# Side-chain changes in a nanobody against a phage head-tail adapter protein

The target is a phage head-tail adapter protein from Bacillales.

Target sequence: MNEEFPHHVEFQIVGKVPDGGGGYKEDWVTVLDFNGFLDTPNSQELFQAQQLNYTLDRNLFYPYRTDVKEQMRCLFRYDSTVETYELVSKPQDQGGQRETMKLMLKLVPNG

Starting nanobody, numbered sequentially: DVQLQASGGGSVQAGGSLRLSCVASQNVENFVQLGWYRQVPGSQRERVALIVEDLTLYAGSVEGRFTISRDNAKNSIYLQMNNLKPEDSAVYYCRAEGLGAYWGQGTQVTVSS

In silico complex, binder last:
């Protein structure tokens, strides 16, 4: 178990996938999977989000990388539960050190 | 049965360029994902570049230096590698994924200081 980054996440884009009948349909395609730390925003962050009129449900921290893009969605699988997140903004390099990324996420209701 | 034939590897000095090619026996439009991977002996294969639809993704270590592309008319995918570094030395494999995953045989890239 990676104690710093214990949560496995997947990132997806919309693309064509086989439909099982010899054709294709548009659906979400997983293009990245890696470990991160999915954390709850603190009270100051939540207050700031309210003042700026956007929703912030989770922060994802992960080792530096540049291939997470704004058009993706993030999945977190936990036992039999799947949480789906939209990206609130571009991923940010914390402190410009090229060590840890921070990504603000909004939970998508799954019904 | 899908066949992928990789070529274009070789030896270059640091700072040099190479262009890898991968020719498929079927139309490359039939695949959901197309990519290039590399492997150094004793390590696991790592993804270097990926195409899905109109999105291209790169490993951080090659971003800005490598470009993946495809030519549907030639059933080919390419990896343009610029400003090569000794740590880029590896066997490079193309991969196509649709209903199954298919790999090329690999092409060696060696970058000397």
């Amino acid at each position: 178990m990676n104690e710093e980054f214990p949560h496995h996440v997947e990132f997806q884009i919309v693309g064509k996938v086989p439909d099982g009948g010899g054709g294709y349909k548009e659906d979400w395609v997983t293009v990245l999977d890696f470990n991160g730390f999915l954390d709850t925003p603190n009270s100051q962050e939540l207050f700031q989000a309210q003042q700026l009129n956007y929703t912030l449900d989770r922060n994802l921290f992960y080792p530096y990388r540049t291939d997470v893009k704004e058009q993706m969605r993030c999945l977190f699988r936990y036992d039999s539960t799947v949480e789906t997140y939209e990206l609130v903004s571009k991923p940010q390099d914390q402190g410009g050190q090229r060590e840890t990324m921070k990504l603000m996420l909004k939970l998508v209701p799954n019904g | 049965d899908v066949q992928l034939q990789a070529s274009g590897g070789g030896s270059v000095q640091a700072g040099g360029s190479l262009r890898l090619s991968c020719v498929a026996s079927q139309n490359v439009e039939n695949f959901v994902q197309l990519g290039w991977y590399r492997q150094v002996p004793g390590s696991q294969r790592e993804r270097v570049a990926l195409i899905v639809e109109d999105l291209t993704l790169y490993a951080g270590s090659v971003e800005g230096r490598f470009t993946i592309s495809r030519d549907n008319a030639k059933n080919s995918i390419y990896l343009q590698m610029n400003n090569l570094k000794p740590e880029d030395s590896a066997v490079y494999y193309c991969r196509a994924e649709g209903l199954g995953a298919y790999w090329g045989q690999g092409t060696q890239v060696t970058v000397s200081s």

All structures and changes in binding are computed predictions, not measurements.

## Step 1. F31M

The F31M variant is predicted to bind better than the starting design and becomes the parent for further changes. In CDR1, Phe31 has no steady target contact, and Met31 only grazes target Lys16, so the contacts do not explain the gain.

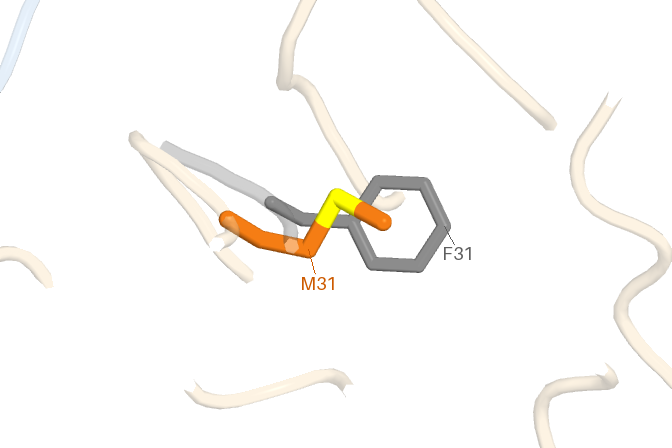
F31M, with the old side chain gray and the new one orange; target residues, blue in other close-ups, are too distant to appear. Dashes in these pictures mark polar contacts in a single prediction; some don't hold up in repeat predictions, and the text doesn't count them.

## Step 2. N30H+L99F

With N30H+L99F, the expected result is a loss of binding, so the parent stays. In the parent, Asn30 makes a backbone hydrogen bond to target Tyr24, and Leu99 in CDR3 rests against target Pro18. The variant cannot be placed reliably, and the two changes cannot be judged separately.

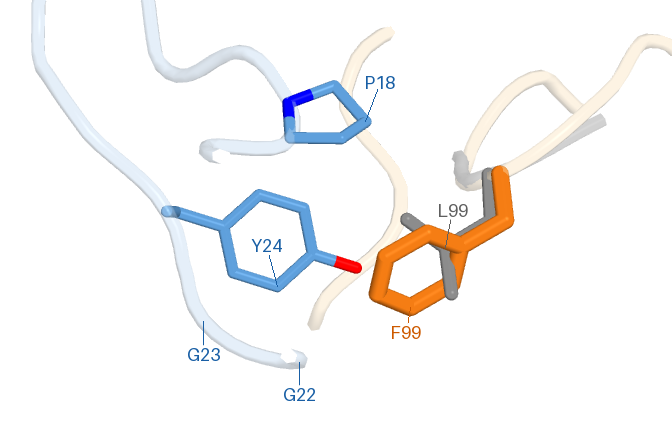
L99F with target Pro18, Gly22, Gly23 and Tyr24.

## Step 3. L50Y

Carrying L50Y, the binder is predicted to bind worse than the parent, and the change is dropped. Tyr50 in CDR2 keeps the leucine's contact with target Val31 and adds a hydrogen bond to its backbone. Elsewhere, binder Leu99 replaces Asn30 in bonding to target Tyr24, and binder Gln33 loses target Val29 and Thr30. The new bond may not repay the cost of accommodating the ring.

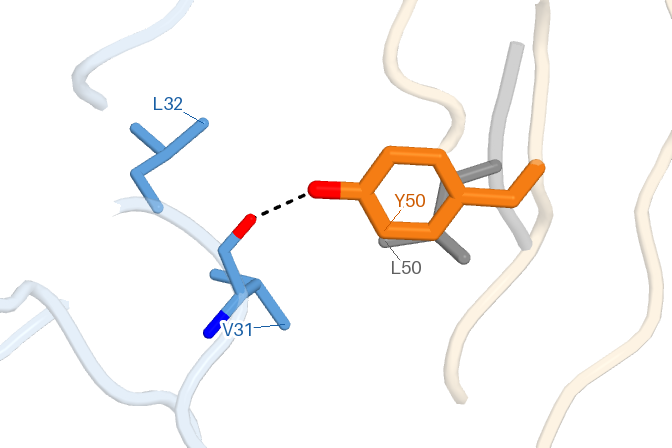
L50Y with target Val31 and Leu32.

## Step 4. V52G

V52G gives a far worse predicted binder and is discarded. Val52 in CDR2 lies against target Ile13 and Val31, whereas the glycine variant has no dependable pose. Removing the side chain probably leaves these hydrophobic strand residues uncovered.

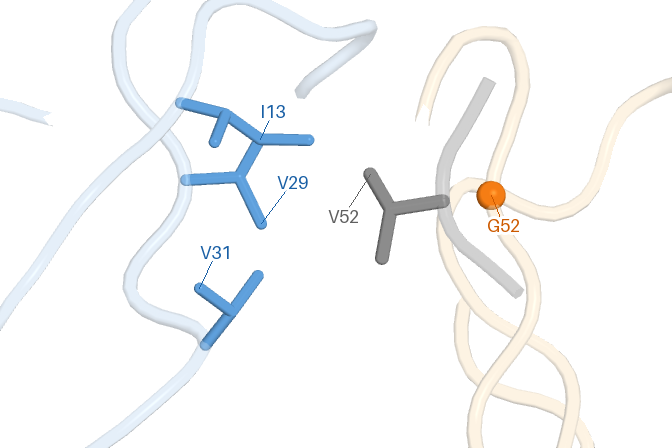
V52G, laid onto the parent's pose, with target Ile13, Val29 and Val31.

## Step 5. N30K

The modelled interaction suffers with N30K, and the parent is retained. The backbone hydrogen bond from Asn30 to target Tyr24 gives way to a marginal contact by Lys30. The long, charged side chain may fit this part of CDR1 less well.

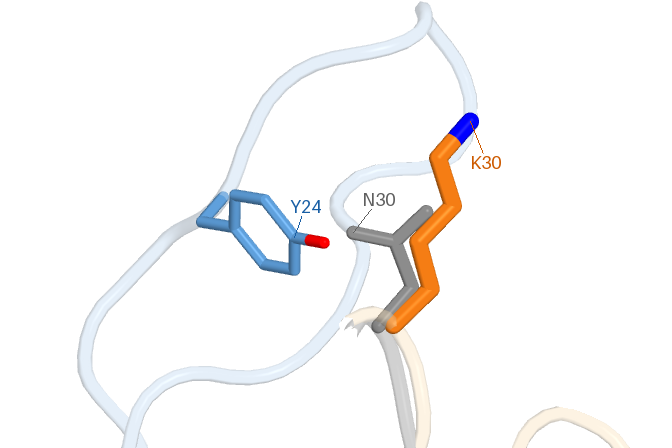
N30K with target Tyr24, the parent laid onto the variant's pose.

## Step 6. L99Y

Against the target, L99Y makes for a better predicted binder, which becomes the parent. Leu99 touches only target Pro18. Tyr99 also lies against target Gly22, Gly23 and Tyr24, and hydrogen-bonds to the Asp19 side chain and the backbones of Asp19, Gly20, Gly22 and Gly23. Glycines leave a loop's backbone accessible, which likely suits a flat ring tipped with a hydroxyl.

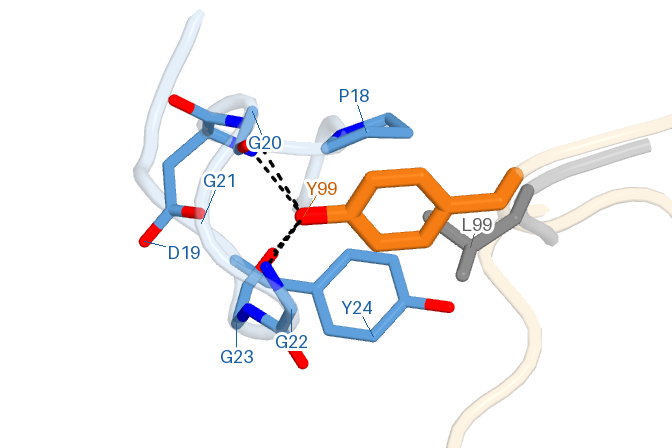
L99Y with target residues Pro18 through Tyr24.

## Step 7. V32Y+L55M

The V32Y+L55M variant is predicted to bind far worse and is set aside. In CDR1, Val32 contacts target Lys16, Tyr24 and Val29; Tyr32 trades Tyr24 for Val17 and Pro18. In CDR2, Met55 keeps the leucine's contact with target Ile13 and also reaches Lys69 and Gln71. These broader contacts do not explain the loss, and neither change is isolated.

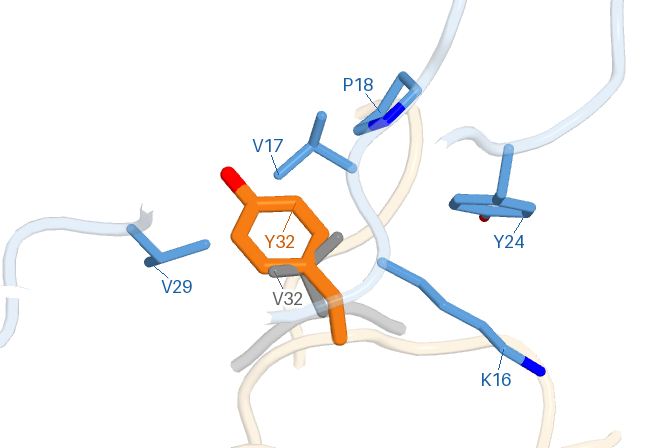
V32Y with target Lys16, Val17, Pro18, Tyr24 and Val29.

## Step 8. L57F

Were the binder to take on L57F, binding would be expected to weaken, so the parent stands. Phe57 in CDR2 keeps target Val31 and Met72 but exchanges Asp67 and Lys69 for Ile13 and Leu32. Binder Leu55 loses target Ile13, and binder Tyr99 loses its bond to the target Asp19 backbone. Framework Glu63 gives up its bond to target Thr66 and sits near the like-charged Asp67. These knock-on effects may account for the loss.

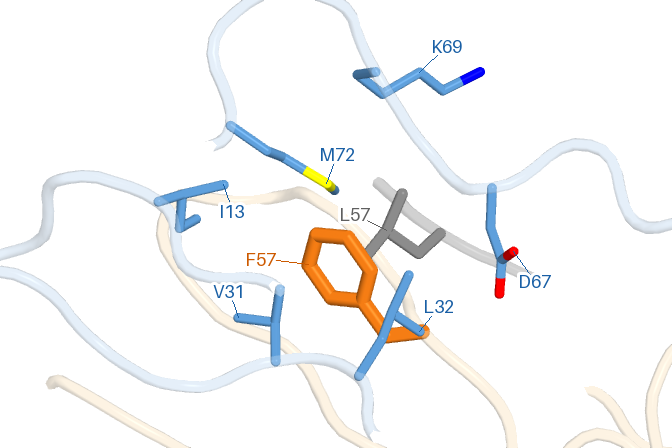
L57F with target Ile13, Val31, Leu32, Asp67, Lys69 and Met72.

## Step 9. L55A

Carrying L55A, the binder is computed to bind far worse, and Leu55 is kept. The leucine covers target Ile13, while the variant finds no reliable placement. Alanine is probably too short to supply this hydrophobic contact.

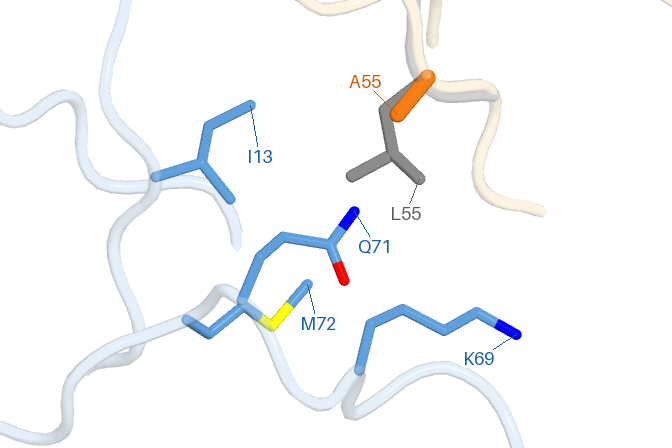
L55A, laid onto the parent's pose, with target Ile13, Lys69, Gln71 and Met72.

## Step 10. E53Y

E53Y yields a far worse predicted binder and is not adopted. Glu53 in CDR2 sits against target Gly15 and hydrogen-bonds to the Lys16 backbone. The variant's pose is uncertain, but a bulky ring may be unable to reproduce that close polar contact.

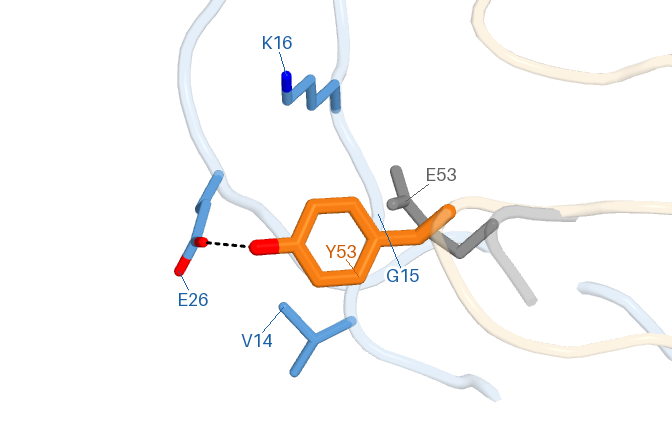
E53Y with target Val14, Gly15, Lys16 and Glu26.

## Step 11. G98P

The predicted interaction suffers greatly with G98P, and the parent stays. Gly98 in CDR3 only brushes target Pro18 and Tyr24, and the variant has no well-defined pose. Such light contacts explain little; proline may instead restrict the backbone that positions binder Tyr99.

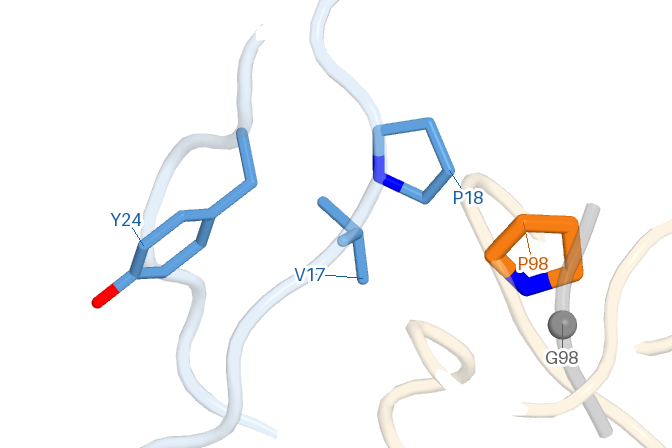
G98P with target Val17, Pro18 and Tyr24.

## Step 12. L57V+Y99L

L57V+Y99L makes for a far worse modelled binder and is discarded. In the parent, Leu57 contacts target Val31, Asp67, Lys69 and Met72, and Tyr99 bonds to the target's glycine-rich loop. The variant cannot be positioned with confidence. Reversing step 6 probably contributes, but the share due to Val57 is unknown.

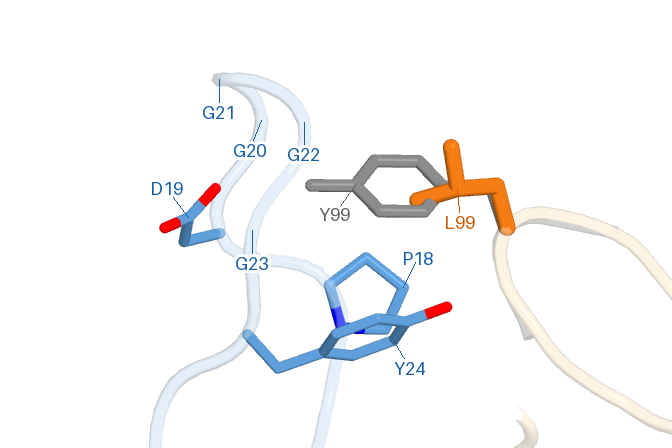
Y99L, laid onto the parent's pose, with target residues Pro18 through Tyr24.

## Step 13. V32T

The V32T variant is predicted to bind better and becomes the parent. Thr32 retains the valine's contacts with target Lys16 and Val29, loses Tyr24, and adds a hydrogen bond to the Lys16 backbone. A hydroxyl on a valine-sized side chain seems to suit this strand. Binder Asn30 now hydrogen-bonds to target Lys16 instead of Tyr24, which it still touches, and binder Glu53 also settles against Lys16.

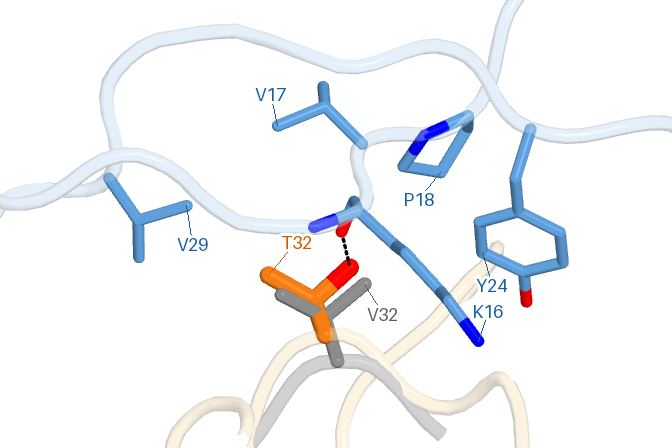
V32T with target Lys16, Val17, Pro18, Tyr24 and Val29.

## Step 14. L50W+L57F

With L50W+L57F, the expected result is improved binding, and both changes are carried forward. Trp50 replaces the leucine's packing against target Val31 with a hydrogen bond to its backbone. Phe57 keeps target Val31, Leu32 and Met72 and releases Asp67 and Lys69. Binder Glu53 gains contact with target Ile13 and a salt bridge to Lys16. Binder Asn30 loses its bond to that lysine, and binder Gln33 loses target Val29 and Thr30.

L57F alone is unfavorable in step 8, so its effect may depend on binder Trp50 or Thr32, or Trp50 may outweigh it. Neither change can be credited alone.

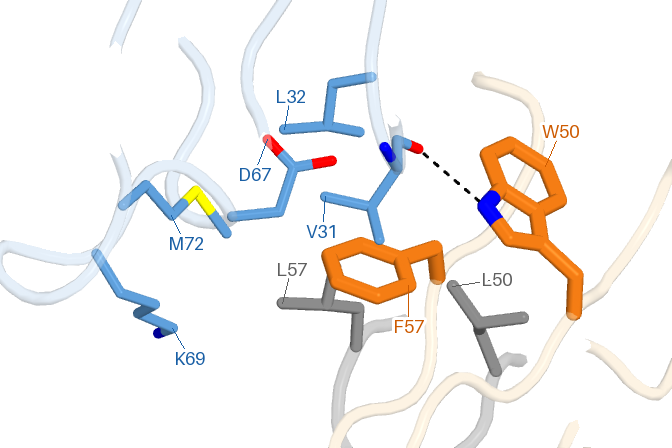
L50W+L57F with target Val31, Leu32, Asp67, Lys69 and Met72.

## Step 15. E29V+V52R

Carrying E29V+V52R, the binder is predicted to bind far worse than the parent, which is retained. Glu29 in CDR1 only skims target Lys16, whereas Val52 nestles among target Ile13, Val29 and Val31. No trustworthy pose emerges for the variant. Arginine would plausibly fit that hydrophobic patch poorly, although its effect is not isolated.

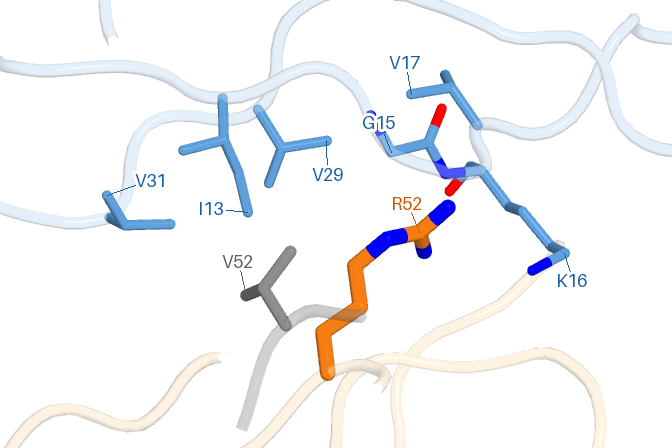
V52R, laid onto the parent's pose, with target Ile13, Gly15, Lys16, Val17, Val29 and Val31.

## Step 16. Y99W

Y99W gives a worse predicted binder, and Tyr99 stays. Trp99 still touches target Pro18 and Gly22 but loses Gly20, Gly23, Tyr24 and all of the tyrosine's hydrogen bonds to the loop. An aromatic ring alone therefore appears insufficient.

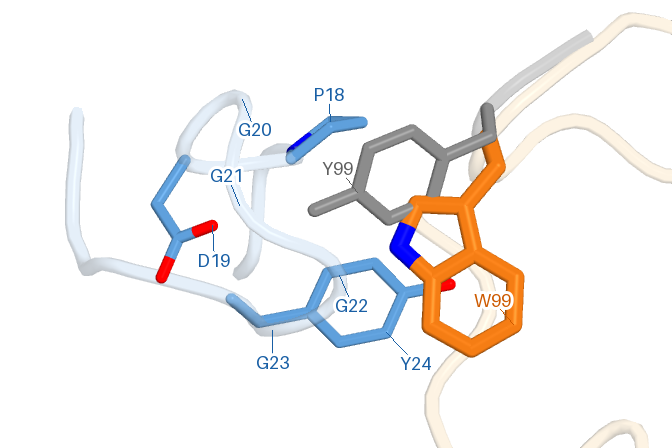
Y99W with target residues Pro18 through Tyr24.

## Final design and target preferences

The best design carries F31M+V32T+L50W+L57F+L99Y. It is predicted to bind far better than the starting nanobody, with a confidently modelled interface.

Final sequence: DVQLQASGGGSVQAGGSLRLSCVASQNVENMTQLGWYRQVPGSQRERVAWIVEDLTFYAGSVEGRFTISRDNAKNSIYLQMNNLKPEDSAVYYCRAEGYGAYWGQGTQVTVSS

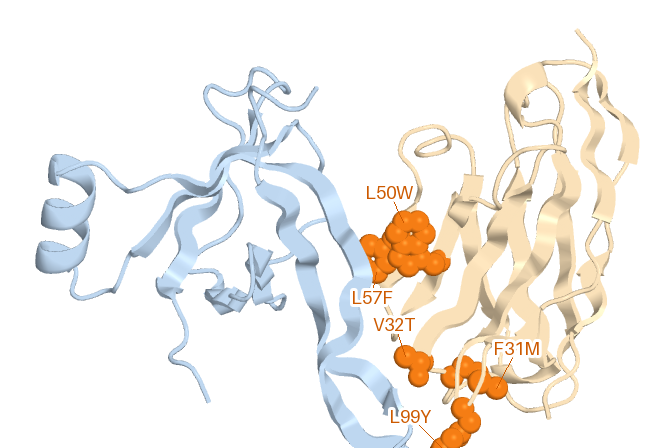
The final complex, with the target pale blue, the binder pale orange and side chains that differ from the start as orange spheres.

The predictions favor a binder that covers the target's hydrophobic residues and hydrogen-bonds to its accessible backbone. Binder Val52 and Leu55 supply aliphatic cover around target Ile13, and Phe57, favored together with Trp50, covers target Val31, Leu32 and Met72. On the polar side, binder Tyr99 engages the target's Asp19–Gly23 loop, while the binder's small Thr32 and acidic Glu53 hold target Lys16. Binder Met31 is favored without a clear structural reason.

The predictions disfavor shortening binder positions 52 or 55, and placing lysine at 30, tyrosine at 50 or 53, proline at 98 or tryptophan at 99. Added bulk or broader contact does not by itself improve predicted binding.